The target is an alpha/beta hydrolase from the bacterium Actinoalloteichus, a member of a large enzyme family that shares a common fold; the sequence shown may be only one domain of it.

Target sequence: MRDFGSETVRSGGPLVVEHGPPGGPAVLVLDPAGEANHGGLPGTWRSLAERVRVMWCRLPATEAGVESNAELLDELAEYGMPAYLVASGTATQDALLLGAVKWRLVRAVLLIEPDQEAADLDSPVPEGAVDRLVRELAARGVPTRIIRRDPAHSGDAVGAPLPLGHPEVVDQIITTMAELESAASELGGPGERPALTPQDWSRMRSGLADELRRVRRRRR

The site is mostly helical. Its middle is greasy, with L97, L98, A100 and V101 side by side. Acidic residues E63, E67, D94 and D122 lie around it, as do basic ones: K102, R104, R132 and R140. Loop residues P124, V125 and P126 add a further nonpolar patch.

The binder is a 67-residue minibinder that meets this site with two helices.

Starting binder: DEERRRERREYRLNRWGRLLIILYEEFEEEADDDDEDEEDYEYYAEYTRDMFAFLFSIYLEMAASAA

In the starting model, helix 1 sets L19 and L23 on the greasy middle, while R8, R15 and R18 pair with target acids. Helix 2 adds Y44, M51, F54, L55 and I58. Structures and outcomes alike are computed, not measured: each change in binding is a shift in how favourably a structure prediction model rates the interface. Each variant below is built on the best design so far, which at first is the starting binder.

Problem: Judge the A31Y + D33E variant, with one substitution late in helix 1 and one in the loop after it: does predicted binding to the target drop?

Solution: No, it holds about steady in the prediction, and the starting binder remains the best design so far. Neither A31 nor D33 has a steady contact with the target, and neither Y31 nor E33 gains one. Aromatic bulk and a slightly longer acid probably change little where there is no partner to meet.

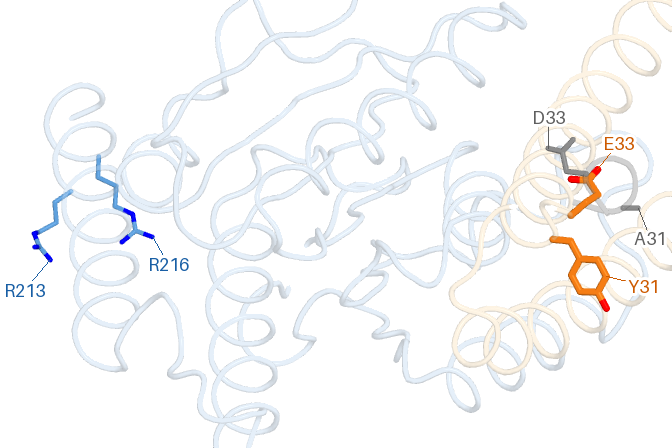
Close-up of the A31Y + D33E variant, with the old side chains in gray, the new ones in orange and target residues R213 and R216 in blue. Each close-up shows one of several predicted models, with close polar atoms joined by dashes; the text follows the consensus of the predictions, so the two can differ.

Problem: Tell me plainly whether Y41A, near the start of helix 2, helps or harms the binder's predicted binding.

Solution: Neither, really; the variant is predicted to bind about as well, and the design is not replaced. Y41 has no steady contact with the target, so trimming it to alanine removes nothing direct. Elsewhere, the binder's L19 gains V101, while R9 loses D122 and R18 loses its salt bridge with E63. The contacts alone do not show how these changes balance.

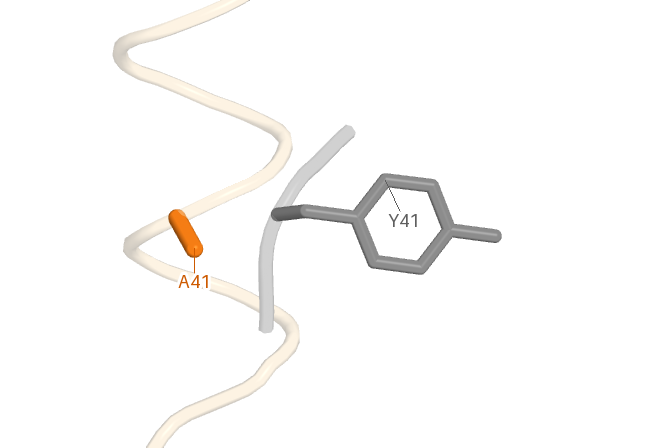
Close-up of Y41A, with the old binder laid onto the new pose and no target residue close enough to be drawn.

Problem: Characterise the effect of E7D + D37M on predicted binding to the target. E7 is in helix 1 and D37 in the loop.

Solution: Neutral: predicted binding is essentially unaltered, and the starting binder stays in place. E7 only grazes the target's R2, and the shorter D7 loses even that. D37 touches nothing steadily, and neither does M37. The E7 contact was probably too slight to matter much. The same small rearrangement at L19, R9 and R18 appears as with Y41A.

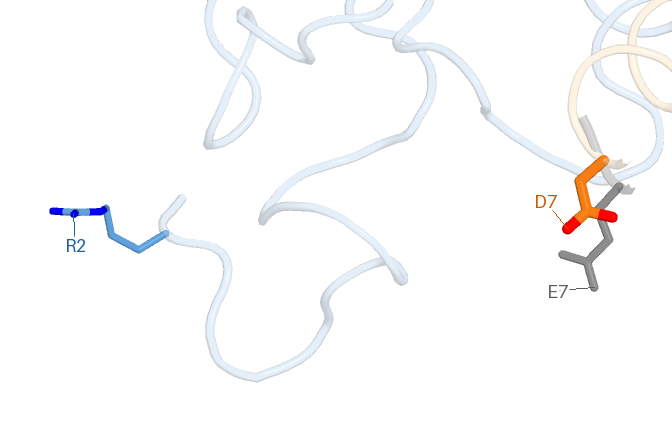
Close-up of E7D, with target residue R2 drawn.

Problem: Judge the R18Q + D50E variant, which alters one residue in each helix: does predicted binding to the target drop?

Solution: No, it holds about steady, and neither substitution is carried forward. R18 lies against E63 and forms salt bridges with E63 and E67. Q18 has no charge to offer these acids and rests on V66 instead. On helix 2, D50 merely grazes R140, whereas E50 forms a salt bridge with it. The new charge pair may offset the lost ones, but with both changes made together this remains a guess.

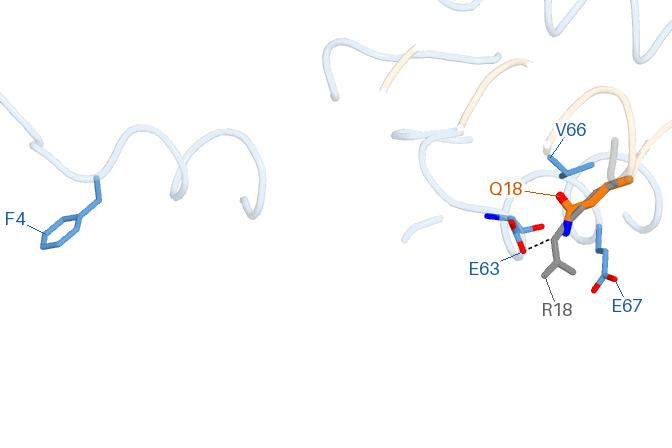
Close-up of R18Q, with target residues F4, E63, V66 and E67 drawn.

Problem: Tell me plainly whether R18D + E61R helps or harms the binder's predicted binding. Both substitutions reverse a charge.

Solution: Harms; predicted binding is worse, so R18 and E61 stay. R18 pairs with the target's E63 and E67, and E61, near the end of helix 2, lies against P126. The variant's pose is too uncertain for its new contacts to be read. An acid at 18 would probably be repelled by the two target acids, though the share of the harm due to E61R is unknown.

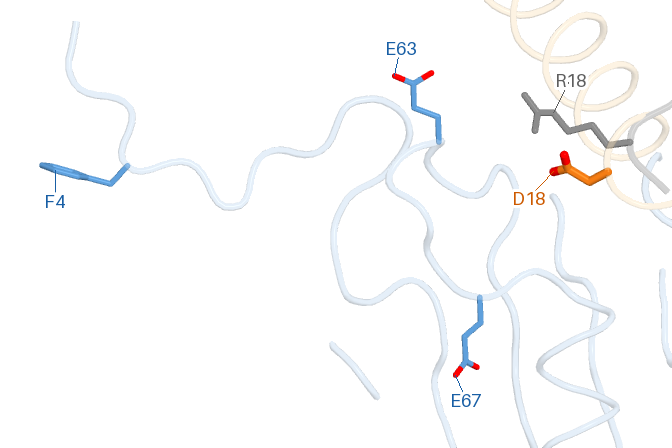
Close-up of R18D, with target residues F4, E63 and E67 drawn.

Problem: Characterise the effect of E42A + Y44M, both in helix 2, on predicted binding to the target.

Solution: Neutral: predicted binding is about the same, and the design is left as it was. E42 has no steady contact before or after becoming alanine. Y44 lies against W103 and R104; M44 keeps only R104, and the whole pose shifts. Losing the W103 contact evidently costs little in this pairing, but the contacts do not say what makes up for it.

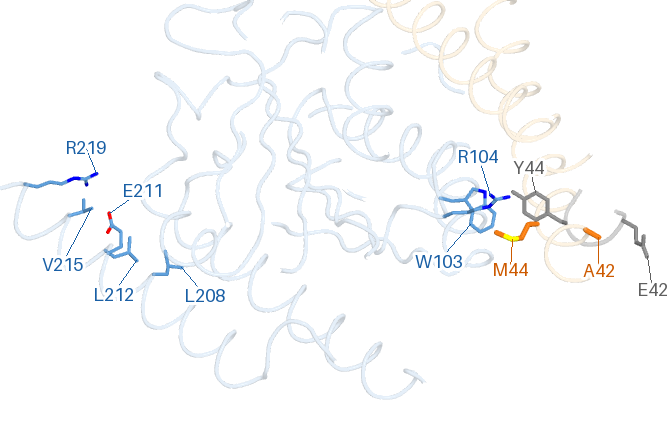
Close-up of the E42A + Y44M variant, with target residues W103, R104, L208, E211, L212, V215 and R219 drawn.

Problem: Judge the D35E + D37R variant, with both substitutions in the loop: does predicted binding to the target drop?

Solution: No, it holds about steady, and the starting binder is still the best design so far. Neither loop position makes steady contact, whether it carries the old side chain or the new one. Even changing the charge at 37 probably matters little with no partner in reach. Elsewhere, L19 gains V101, Y11 loses its hydrogen bond to the backbone of A61, and L55 loses L97.

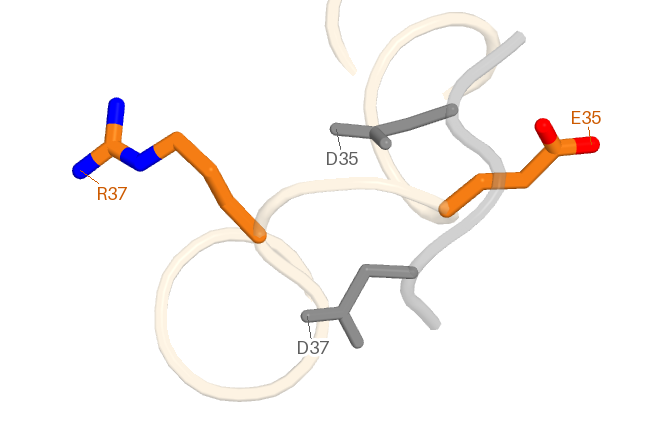
Close-up of the D35E + D37R variant, with the old binder laid onto the new pose and no target residue close enough to be drawn.

Problem: Tell me plainly whether F27Y + I58F helps or harms the binder's predicted binding. F27 is in helix 1 and I58 in helix 2.

Solution: Harms; the variant is predicted to bind worse and is dropped. F27 has no steady target contact, while I58 rests on P126 and A129. The new pose is too uncertain to read. Phenylalanine is larger than isoleucine and may fit poorly at 58, but the added polarity at 27 could also contribute.

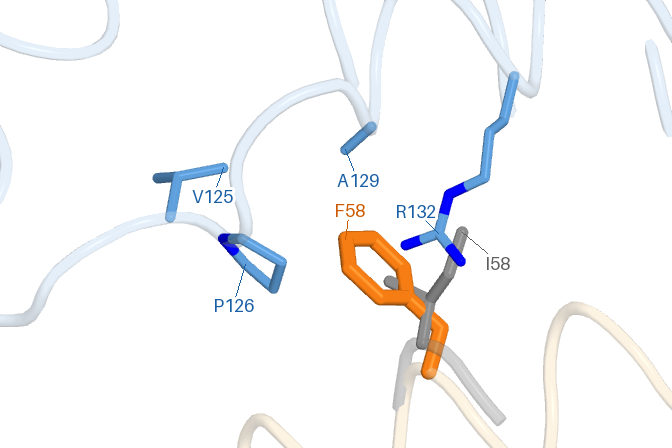
Close-up of I58F, with target residues V125, P126, A129 and R132 drawn.

Problem: Characterise the effect of R12F + E30M, both in helix 1, on predicted binding to the target.

Solution: Favourable: predicted binding improves, and both substitutions are carried forward in a new best design so far. R12 only grazes Q93 and S123, whereas F12 lies against P124 and V125. A nonpolar aromatic ring probably suits that nonpolar patch better than a charged side chain. M30 does no more than brush R104, though its share is not isolated. The pose also shifts, bringing R9 onto P124 and M62 onto V125.

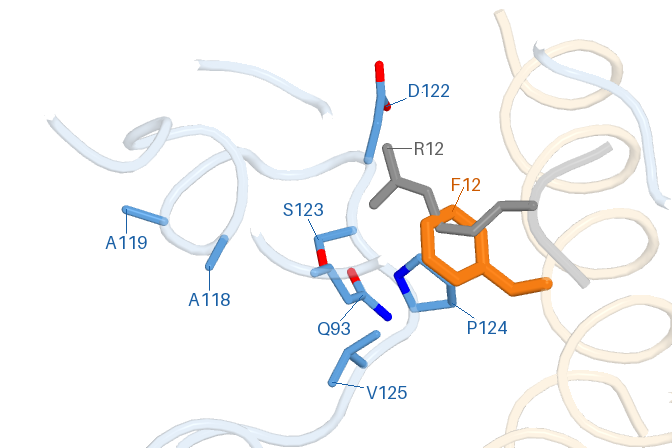
Close-up of R12F, with target residues Q93, A118, A119, D122, S123, P124 and V125 drawn.

Problem: Judge the R8N + I22T variant, with both substitutions in helix 1: does predicted binding to the target drop?

Solution: Yes, it drops, and R8 and I22 are kept. R8 lies against D122; N8 makes a hydrogen bond to that residue's backbone but lacks the positive charge that suits an acid. T22 still reaches V101, as I22 does, though it is more polar. Either change could be to blame. R15 also loses V66, and Y47 loses its backbone hydrogen bond to R140.

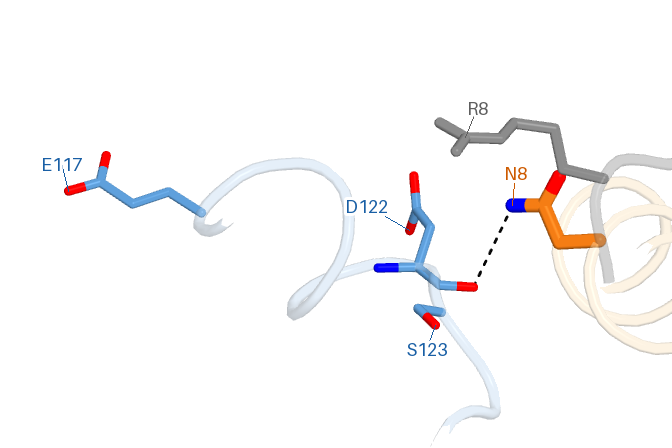
Close-up of R8N, with target residues E117, D122 and S123 drawn.

Problem: Tell me plainly whether M62V, near the end of helix 2, helps or harms the binder's predicted binding.

Solution: Harms; predicted binding is worse, and M62 stays. M62 rests on P124 and V125, while V62 touches P124 and P126. Both side chains are nonpolar, so the shorter reach of valine is a likely reason. The backbone hydrogen bond from Y47 to R140 is lost as well.

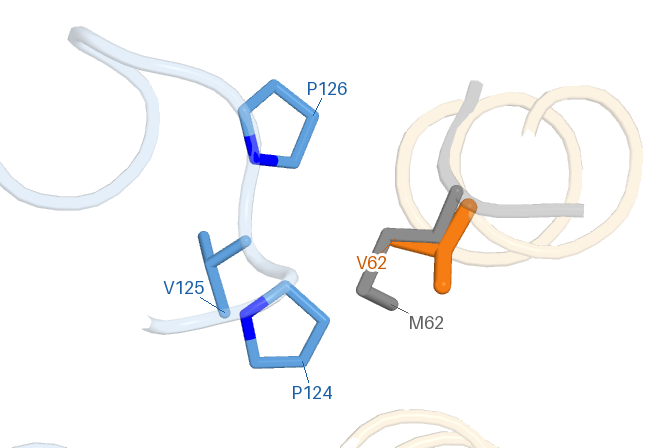
Close-up of M62V, with target residues P124, V125 and P126 drawn.

Problem: Characterise the effect of W16F, in the middle of helix 1, on predicted binding to the target.

Solution: Favourable: predicted binding improves, and F16 joins F12 and M30 in the new best design so far. Both W16 and F16 lie against L97. With F16, however, F12 also reaches D94 and L97, and L19 gains L98. The smaller ring may leave room for its neighbours to settle closer.

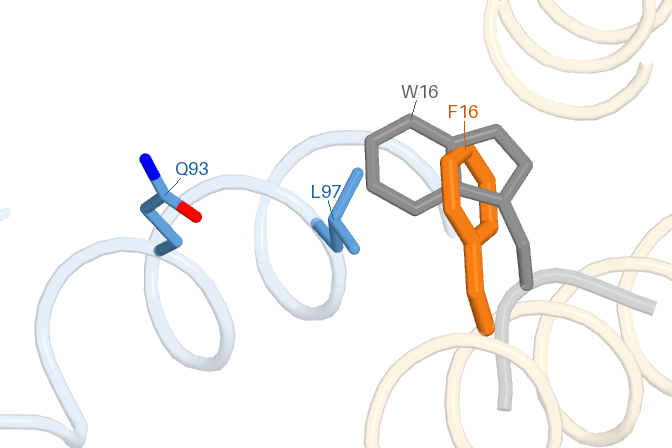
Close-up of W16F, with target residues Q93 and L97 drawn.

Problem: Judge the L19M + L55V variant, which changes a leucine in each helix: does predicted binding to the target drop?

Solution: Yes, it drops by a large margin, and both leucines remain. M19 keeps every contact of L19, with V66, L97, L98 and V101. V55 loses the contact that L55 makes with A100, perhaps because valine is smaller. F12 also loses D94 and L97. The contacts point towards position 55, but the pair does not prove it.

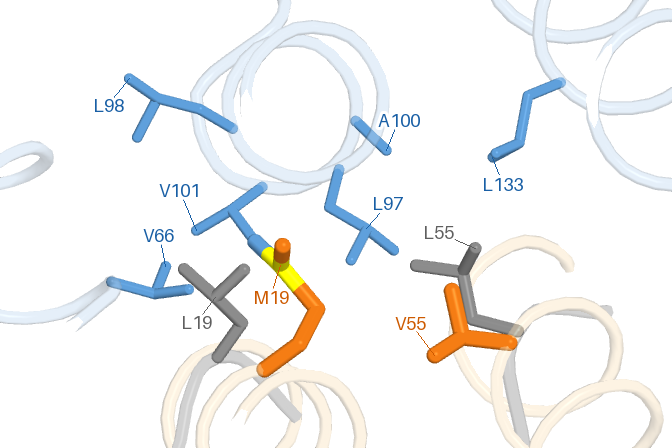
Close-up of the L19M + L55V variant, with target residues V66, L97, L98, A100, V101 and L133 drawn.

Problem: Tell me plainly whether F16L, in helix 1, helps or harms the binder's predicted binding.

Solution: Harms; predicted binding is worse, so F16 stays. F16 rests on L97, which L16 only grazes. Leucine is smaller and has no ring, so it probably fills this spot less well. F12 loses D94, L19 loses L98 and I58 loses A129. A new salt bridge from E26 to R104 does not rescue the variant.

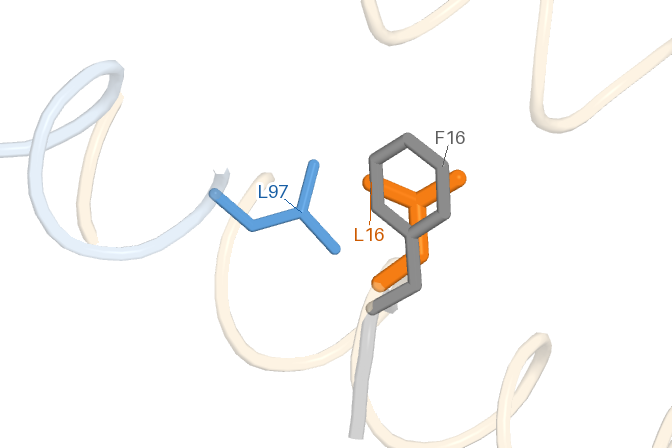
Close-up of F16L, with target residue L97 drawn.

Problem: Characterise the effect of R9F + L55E, one substitution in each helix, on predicted binding to the target.

Solution: Unfavourable: predicted binding suffers badly, and the design is unchanged. R9 lies against P124 and L55 against A100, but the variant's pose is too uncertain to show what replaces these contacts. A charged glutamate is probably a poor match for the greasy ground around A100. The effect of R9F cannot be separated from it.

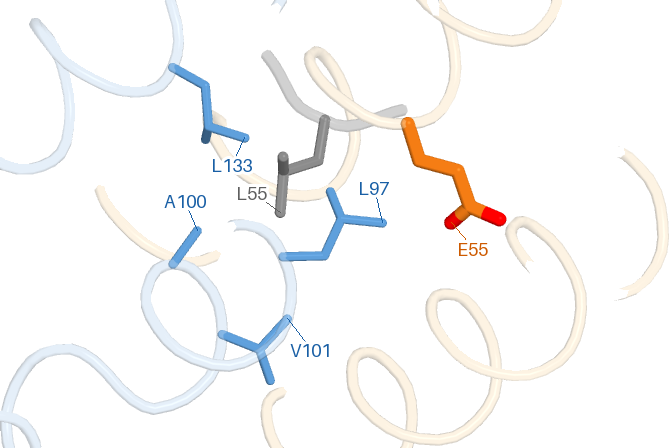
Close-up of L55E, with the variant laid onto the earlier design's pose and target residues L97, A100, V101 and L133 drawn.

Problem: Judge the Y44N + A53E variant, with both substitutions in helix 2: does predicted binding to the target drop?

Solution: No, it climbs, and N44 and E53 are carried forward in the new best design so far. Y44 lies against W103 and R104; N44 instead makes a backbone hydrogen bond to R104. Position 53 has no steady contact before or after. With the smaller N44 the pose shifts: T48 hydrogen-bonds to R104, M51 reaches W103, and R18 regains its salt bridge with E63. These gains may outweigh the loss of I22's contact with V101, but neither substitution is tested alone.

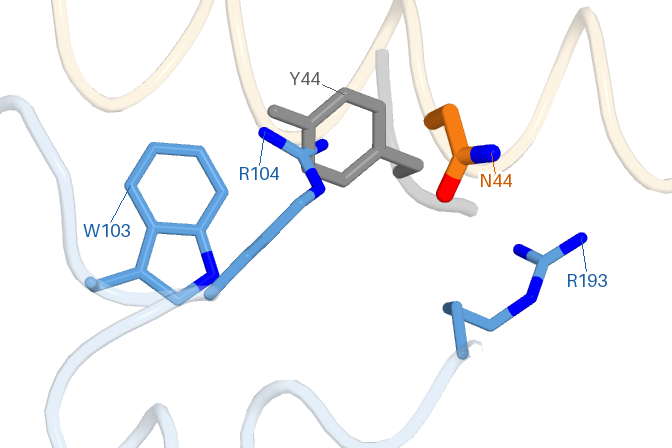
Close-up of Y44N, with target residues W103, R104 and R193 drawn.

The last variant is the overall best. It carries R12F, W16F, E30M, Y44N and A53E, and is predicted to bind far better than the starting binder.

Final binder: DEERRRERREYFLNRFGRLLIILYEEFEEMADDDDEDEEDYEYNAEYTRDMFEFLFSIYLEMAASAA

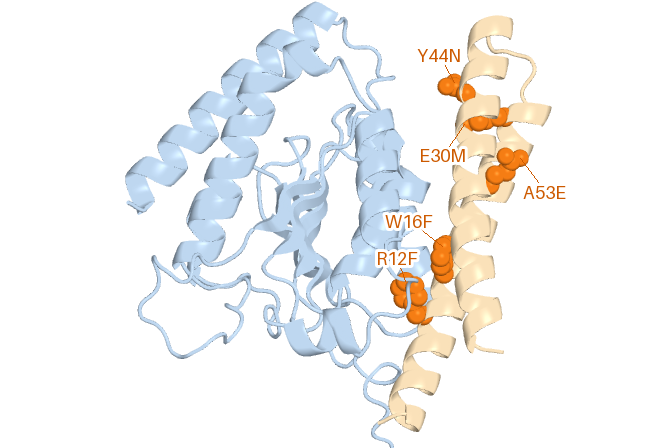
The whole final complex, with the target in pale blue, the binder in pale orange and the side chains that differ from the start as orange spheres.

What does this target want from a binder? The predictions favor a nonpolar core supplied by both helices. On helix 1, position 16 wants phenylalanine: tryptophan and leucine each do worse there when tested alone. Position 12 appears to want an aromatic ring against P124 and V125, although R12F arrived with E30M. L19 and L55 cover the middle of the site, and the large loss when both change warns against disturbing them; a charge at 55 looks especially risky. Near the end of helix 2, M62 is preferred to the shorter valine, and I58 is best left alone, though its larger replacement was tested only alongside F27Y.

Around that core, charges should oppose those of the target. Arginines at 8, 15 and 18 face D122, D94 and the E63/E67 pair, while E26 pairs with K102 and E61 with R132. An acid at 18 is best avoided; neutral glutamine was tolerated there, but only together with D50E. Position 44 is more flexible: methionine was neutral and asparagine was part of an improvement, each with a partner substitution. Changes at 7, 31, 33, 35, 37 and 41, where contact is slight or absent, brought no predicted gain, so effort is better spent on residues that meet the target.